Fitting a nanobody to a Copia-like N-terminal domain

How does a binder grip a largely helical surface where charged side chains lie beside oily ones? Covering nonpolar groups is generally favorable, but polar groups stripped of water need new partners. That is the problem posed by this site on a retrotransposon Copia-like N-terminal domain-containing protein from Pentapetalae.

The target sequence is: MAIVNLLPPSKGDHPGHLLVPIKLNRTNYPYWSKSMIHALTAKNKIGFINGSIEQPSEKDQPTEYTLWNQRNNMILSWLTHSVEPDLAKGVIHAKTAYQVWEDFKDQFS

The starting binder is this 124-residue nanobody: QVQLVESGGGLVQAGDSLTLSCAASGRTSSVFRMGWFRQHPGKEREFVASISRRGRVTYYADSVKGRFTISRDDVKNMVYLQMNSLKPEDTAVYYCAAIRAIVGTVRPELYDYWGQGTQVTVSS

Folding the sequences together gives this model.
Amino acid sequence: MAIVNLLPPSKGDHPGHLLVPIKLNRTNYPYWSKSMIHALTAKNKIGFINGSIEQPSEKDQPTEYTLWNQRNNMILSWLTHSVEPDLAKGVIHAKTAYQVWEDFKDQFS
Amino acid sequence: QVQLVESGGGLVQAGDSLTLSCAASGRTSSVFRMGWFRQHPGKEREFVASISRRGRVTYYADSVKGRFTISRDDVKNMVYLQMNSLKPEDTAVYYCAAIRAIVGTVRPELYDYWGQGTQVTVSS
Repeated sequence: MAIVNLLPPSKGDHPGHLLVPIKLNRTNYPYWSKSMIHALTAKNKIGFINGSIEQPSEKDQPTEYTLWNQRNNMILSWLTHSVEPDLAKGVIHAKTAYQVWEDFKDQFS
Repeated sequence: QVQLVESGGGLVQAGDSLTLSCAASGRTSSVFRMGWFRQHPGKEREFVASISRRGRVTYYADSVKGRFTISRDDVKNMVYLQMNSLKPEDTAVYYCAAIRAIVGTVRPELYDYWGQGTQVTVSS
């Protein structure tokens, strides 16, 4: 018996933070958006999609820009993986998570 | 299945304004975003501006921000590009483009439909 094979995988920061339980489709935006807002709020990242955390100047504030950019790219990755493939066109090329969020809100709300 | 026809190009002087129009026809209900690209002589097409279906979300290239305004009229199936404070470096063929994706992009290869282009020439 391989009891060791039944141990849960490492539990780093895995949860629905990368994804909510469902992917965005054309019918579930209200549930999806509320779930995403809860997940991003819990990770203290909601400011990237509501506009309160603005992109710093790379020239004038290079250290702040680097930290902002890392977080923005992480949220873009989460958004890419949280939508059905037929809705994902363009997300991987977007500059900011804010722009992606606003585009989905405009379409579905 | 979507046809785009640009109009409004021409020869103007630096500092002038010009409005480009794009008429869309065909199966426009599947188009979520429309925009403008431009191609300078000998260069690749570059993004200028885009606008969402409902007109509420717009994006601009840094080189035109504050000078160009994109707008649309869904009743007429028209998209407009108001170009103010024109410079010689704005000289290019301007193309209307449409994409069947919700999220905007600056990458021309992701756009599904293209117009034939309209020449804008800005003399100094």

All structures and outcomes here come from computed models of the complex, and none is measured. Numbering runs sequentially along each chain, with no antibody scheme. Every swap is made in the binder, starting from the best design so far.

The binder's Tyr59, in CDR2, rests against target Gln99 and Asp103, hydrogen bonding to Asp103 and the Gln99 backbone. Does Y59F compromise recognition of the target? Yes, predicted recognition suffers, and tyrosine stays. The model cannot place this variant reliably, so contacts offer no explanation. A ring without its hydroxyl may be a poor neighbor for an acidic side chain.

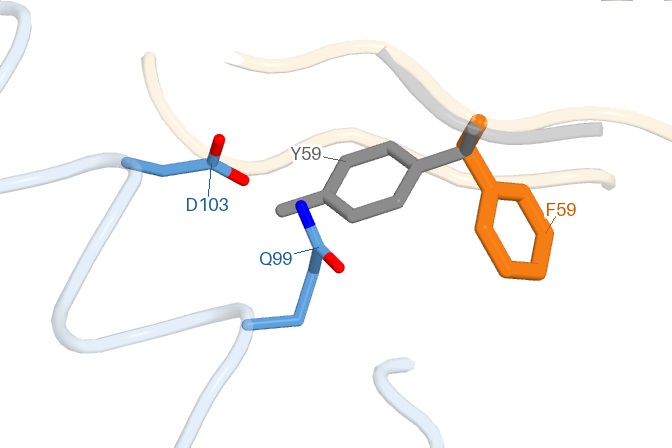
Y59F beside target Gln99 and Asp103, with the old side chain gray, the new one orange and target residues blue. The close-ups each come from a single predicted structure, whose polar contacts are dashed; the text follows the consensus of the predictions, so the two can differ.

Does Y59S, which also takes the ring away from target Gln99 and Asp103, leave less affinity than the starting design has? No, predicted affinity is about the same, and the swap is not kept. Serine makes no lasting contact, but the binder's Ser52 and Arg56 gain contacts with target Asp106, which may compensate.

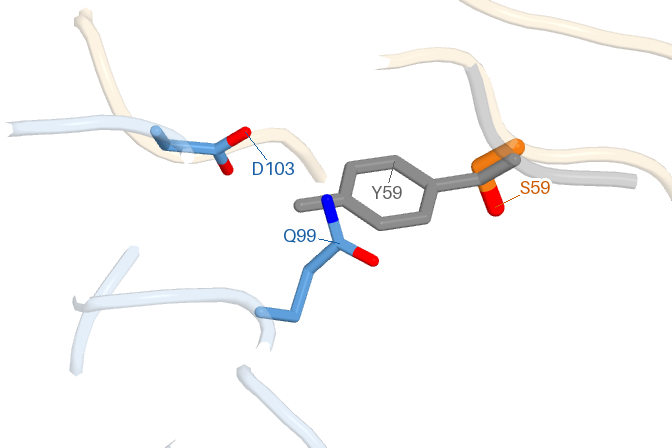
Y59S with target Gln99 and Asp103.

Arg54 in CDR2 lies against target Asp106 and hydrogen bonds to the backbones of Asp106 and Gln107. How does R54K alter recognition? It improves in the prediction, making this the best design so far. Lysine keeps the bond to the Asp106 backbone, while binder Gly104 gains a backbone hydrogen bond to target Gln99 and binder Val57 leaves target Glu102. The smaller cation may let the loops settle more comfortably.

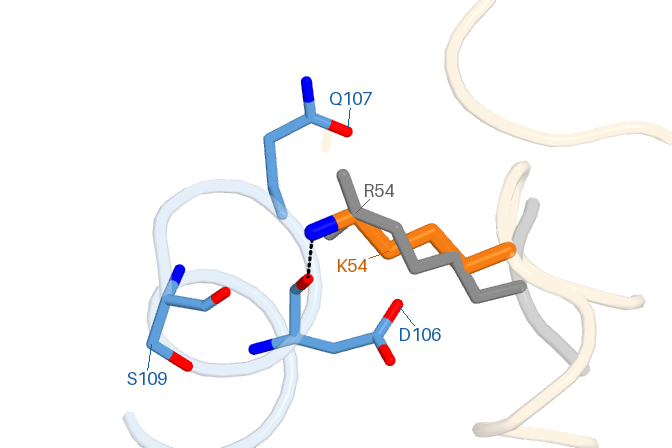
R54K with target Asp106, Gln107 and Ser109.

Val103 in CDR3 nestles among target Gly90, Val91, Val100 and Phe104. Does V103P compromise recognition? Yes, modelled recognition worsens, so valine stays. Proline meets only target Asp103 and Phe104, and the binder shifts, rearranging the CDR2 contacts around target Asp106. Proline's constrained backbone probably keeps the loop from filling this nonpolar patch.

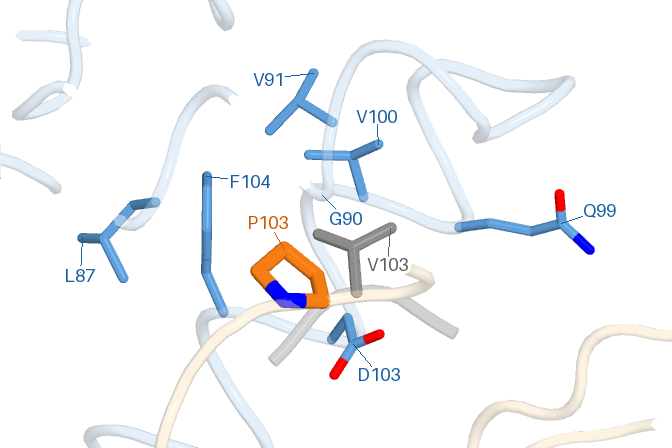
V103P among target residues including Gly90, Val91, Val100, Asp103 and Phe104.

Ser52 in CDR2 hydrogen bonds to target Asp106. Does the S52Y variant retain less affinity than the best design so far? Yes, it is predicted to retain far less, and it is dropped. No dependable arrangement of the complex emerges. A plausible reason is that tyrosine is too bulky for a position so close to the target helix.

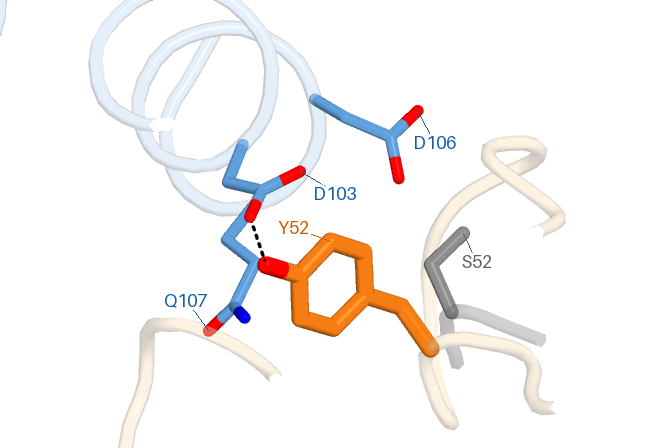
S52Y with target Asp103, Asp106 and Gln107.

Arg56 in CDR2 lies along target Asp106, forming a salt bridge with its side chain and a hydrogen bond to its backbone. How does R56K alter recognition? Predicted recognition worsens, and arginine stays. Lysine still touches Asp106 but makes neither polar interaction, and binder Gly104 loses its bond to target Gln99. Positive charge alone seems insufficient without arginine's reach and broad hydrogen-bonding tip.

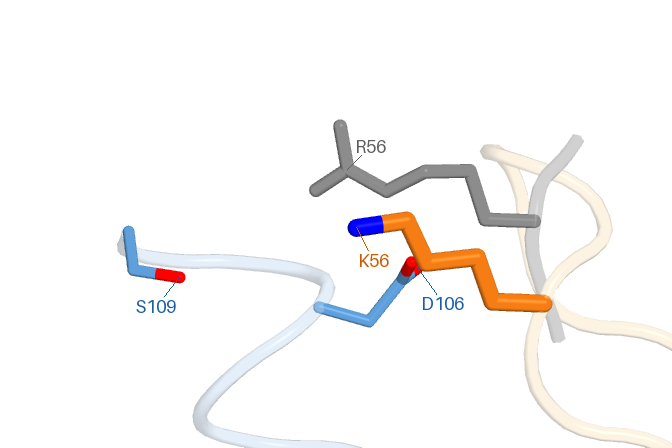
R56K with target Asp106 and Ser109.

Does R56S, which replaces that same partner of target Asp106 with a small neutral residue, compromise recognition? Yes, it does in the model, and the swap is set aside. Serine hydrogen bonds to Asp106 but cannot form a salt bridge. Both replacements suggest that arginine's value lies in engaging the acid and its backbone together.

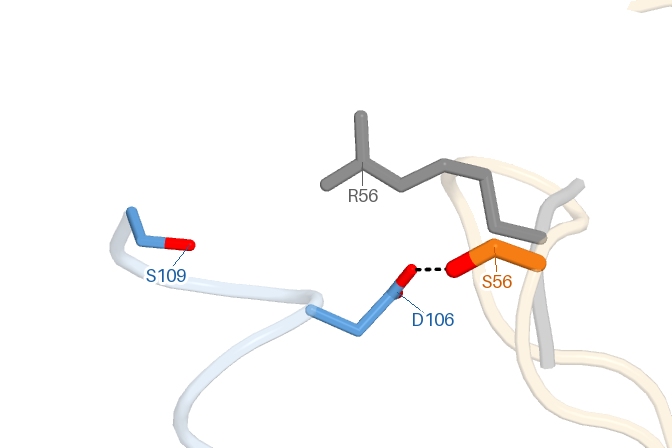
R56S with target Asp106 and Ser109.

Val57 in CDR2 touches target Asp106, while in CDR3 Arg100 only grazes target Lys89 and the binder's Val106 has no regular partner. Does V57I+R100N+V106T retain less affinity than the best design so far? No, it is predicted to hold more, and all three swaps carry forward. Ile57 spans target Glu102 and Asp106, whereas binder Asn100 and Thr106 remain as uninvolved as their predecessors. Isoleucine's extra reach may help, as may removing a positive charge near Lys89, but no single swap can take the credit.

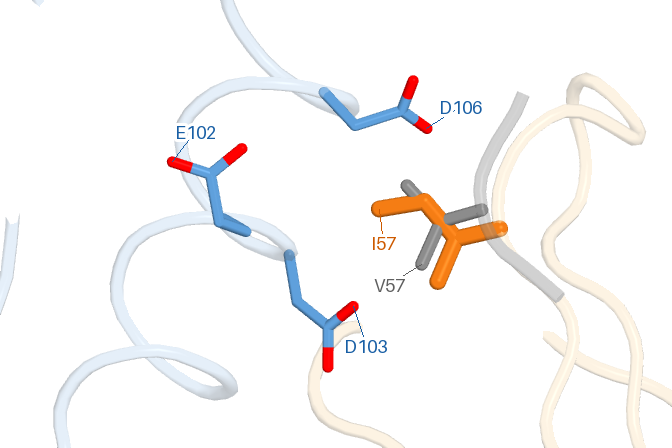
V57I with target Glu102, Asp103 and Asp106.

Phe32 in CDR1 meets target Arg26 and Gln107. In CDR3, Ile102 sits against target Asp103, Phe104, Gln107 and Phe108, while Leu110 touches target His93 and bonds through its backbone to Lys89. How does F32Q+I102S+L110R alter recognition? Computed recognition worsens greatly, and the design is discarded. Its position on the target is uncertain. Making these nonpolar side chains polar probably removes important packing, though their separate effects cannot be told apart.

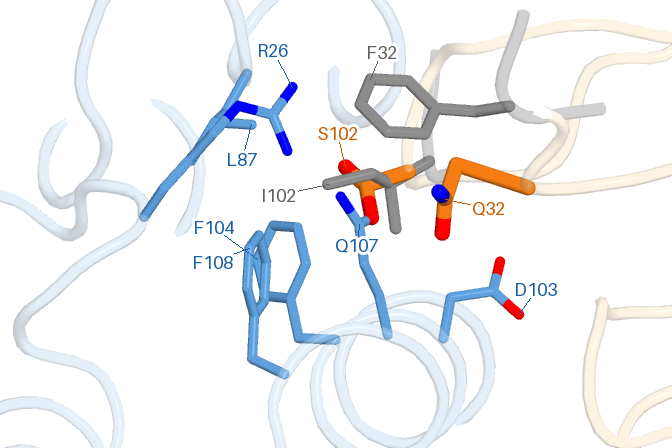
I102S and F32Q with target residues including Arg26, Phe104, Gln107 and Phe108.

Ile99 in CDR3 leans on target Lys89. Does I99Y compromise recognition? No, predicted recognition improves, and this becomes the best design so far. Tyrosine keeps the Lys89 contact and binder Val103 now reaches target Gln99, although the binder's Lys54, Tyr59 and Arg107 give up some contact. An aromatic face may suit lysine's long, positively tipped side chain better.

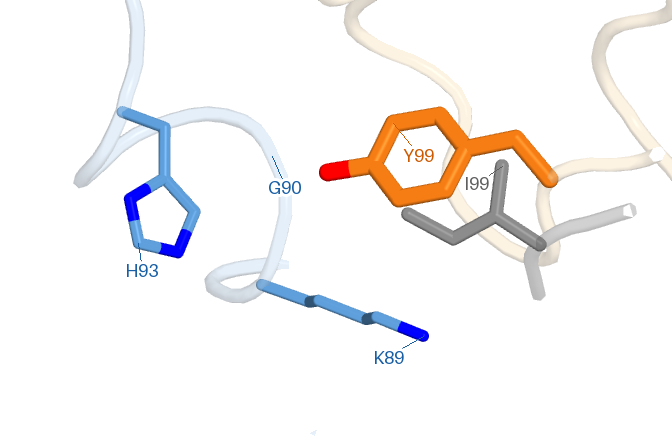
I99Y with target Lys89, Gly90 and His93.

With binder Tyr99 now against target Lys89, does the Y99Q variant retain less affinity? Yes, far less is predicted, so tyrosine stays. Glutamine finds no stable contact and binder Val103 loses target Gln99, although binder Asn100 gains a hydrogen bond to Lys89. Taken together, isoleucine, tyrosine and glutamine suggest that this position needs a substantial packing surface.

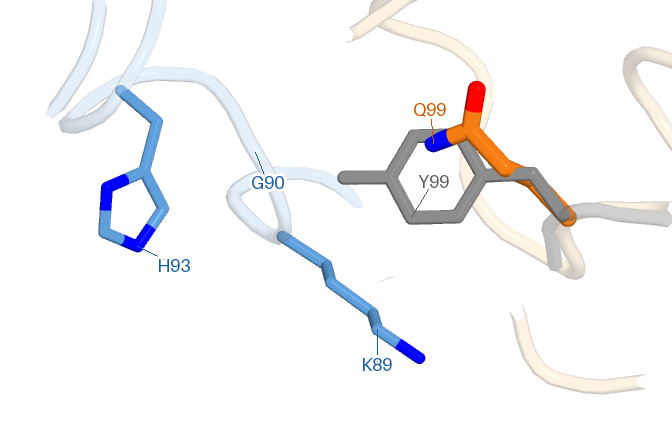
Y99Q with target Lys89, Gly90 and His93.

Binder Ile102 fits against target Asp103, Phe104, Gln107 and Phe108. How does I102T alter recognition? It worsens sharply in the model, and isoleucine is retained. Threonine reaches all of these except Asp103, and binder Val103 parts from target Gln99. A smaller, more polar side chain probably covers the aromatic rings poorly even while touching them.

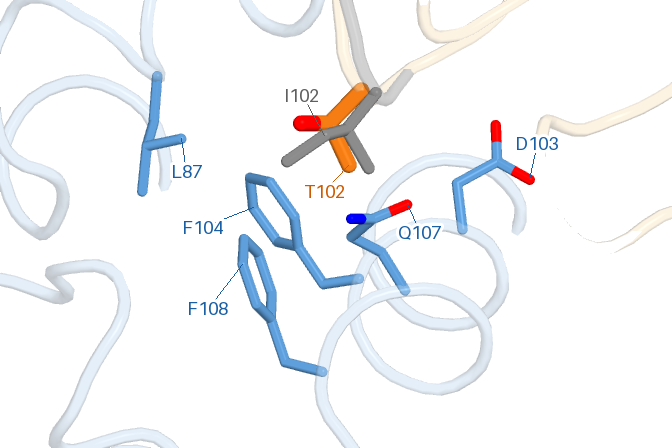
I102T with target Leu87, Asp103, Phe104, Gln107 and Phe108.

Binder Leu110 rests on target His93. Does L110S compromise recognition? Yes, the predicted loss is large, and leucine stays. Serine only skims target Lys89 and His93. The binder's Lys54, Asn100 and Arg107 gain contacts, but these apparently cannot replace a nonpolar side chain against the histidine ring.

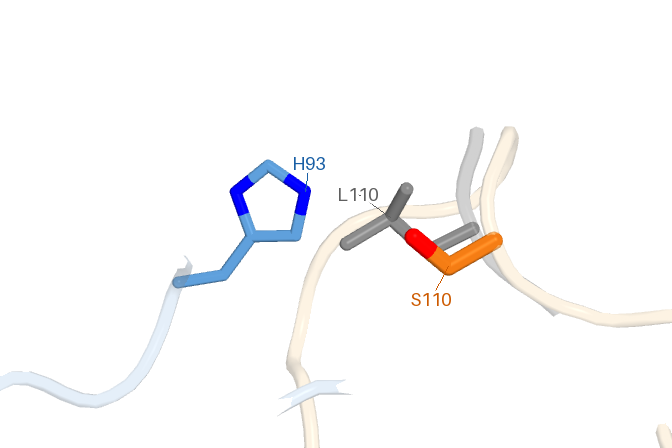
L110S with target His93.

Binder Ser52 still hydrogen bonds to target Asp106. Does the S52P variant retain less affinity than the best design so far? No, expected affinity is about the same, and serine remains. Proline loses the bond and scarcely reaches Asp106. Set beside the tyrosine result, this suggests that compactness matters more here than the hydrogen bond.

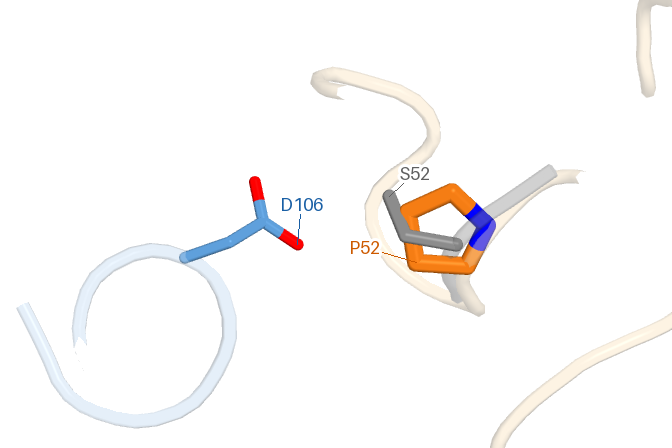
S52P with target Asp106.

Arg53 in CDR2 just brushes target Gln107. How does R53L alter recognition? Predicted recognition is essentially unchanged, and the swap is not adopted. Leucine is similarly peripheral, while binder Lys54 comes to lie against Gln107. This position probably has too little contact for its charge to matter much.

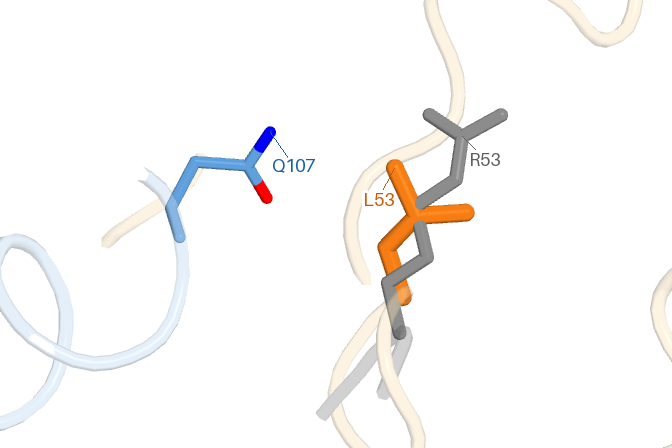
R53L with target Gln107.

Does R53T, which puts a small polar residue at that same glancing contact with target Gln107, compromise recognition? No, modelled recognition is much the same, and arginine stays. Threonine also remains at the fringe. Changes elsewhere may cancel, with binder Phe32 losing Gln107, for example, as binder Tyr59 settles against target Asp103.

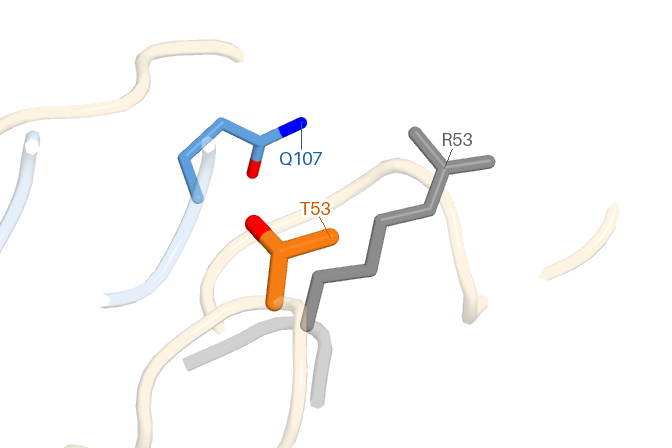
R53T with target Gln107.

Binder Ile57 lies across target Glu102 and Asp106. Does the I57N variant retain less affinity? No, it is predicted to retain about as much, and isoleucine is kept. Asparagine still touches Asp106 and hydrogen bonds to target Asp103 and the Glu102 backbone. On this acidic stretch, polar bonds appear able to stand in for nonpolar packing.

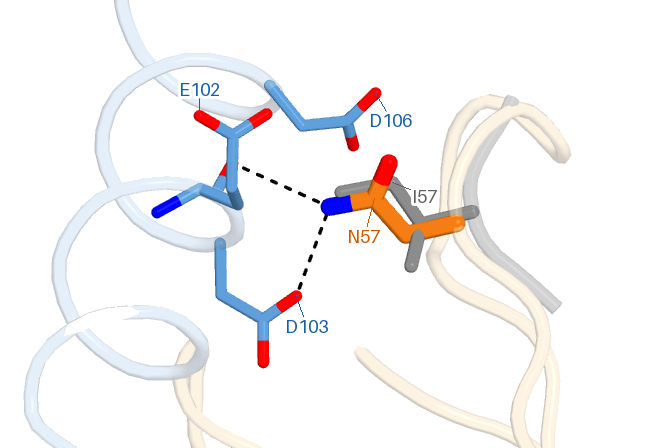
I57N with target Glu102, Asp103 and Asp106.

Binder Asn100 makes only faint contact with target Lys89. How does N100Q alter recognition? Computed recognition is about the same, so asparagine stays. Glutamine engages Lys89 just as faintly, suggesting that a longer amide has little to offer here.

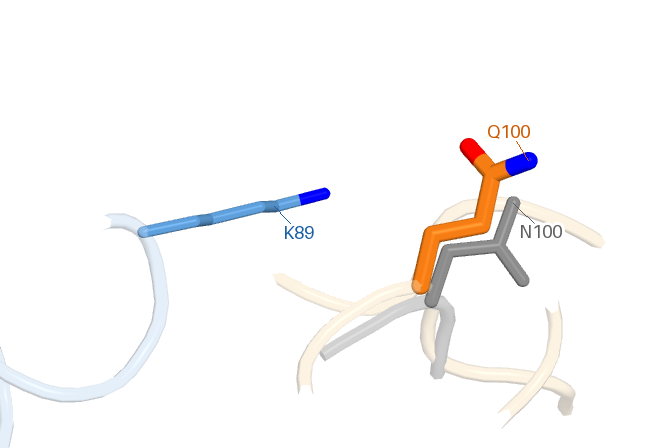
N100Q with target Lys89.

Which design is best overall? It is R54K+V57I+I99Y+R100N+V106T, which is predicted to recognize the target far better than the starting nanobody does and has a confidently modelled interface.

Its sequence is: QVQLVESGGGLVQAGDSLTLSCAASGRTSSVFRMGWFRQHPGKEREFVASISRKGRITYYADSVKGRFTISRDDVKNMVYLQMNSLKPEDTAVYYCAAYNAIVGTTRPELYDYWGQGTQVTVSS

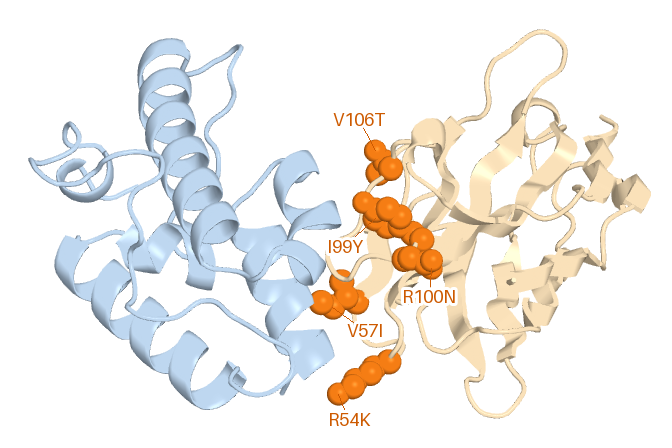
The final complex, with the target pale blue, the binder pale orange and side chains that differ from the start as orange spheres.

What does this target want from a binder? In CDR3, the predictions favor nonpolar and aromatic surfaces: Ile102 against target Phe104 and Phe108, Val103 on the patch around target Val91 and Val100, Leu110 on target His93, and Tyr99 along target Lys89. In CDR2, they favor Arg56 paired with target Asp106, lysine over arginine at 54, and a compact residue at 52. Salt bridges from binder Arg33 to target Asp103 and from binder Asp112 to target Lys89 appear in both the starting and final models, though no swap tests them.

Binder positions 53, 57 and 100 tolerate the alternatives tried, and 59 accepts tyrosine or serine but fares worse with phenylalanine. The predictions also disfavor proline at 103 and lysine or serine at 56. They weigh most heavily against a bulky ring at 52 and against smaller polar side chains at 99, 102 or 110.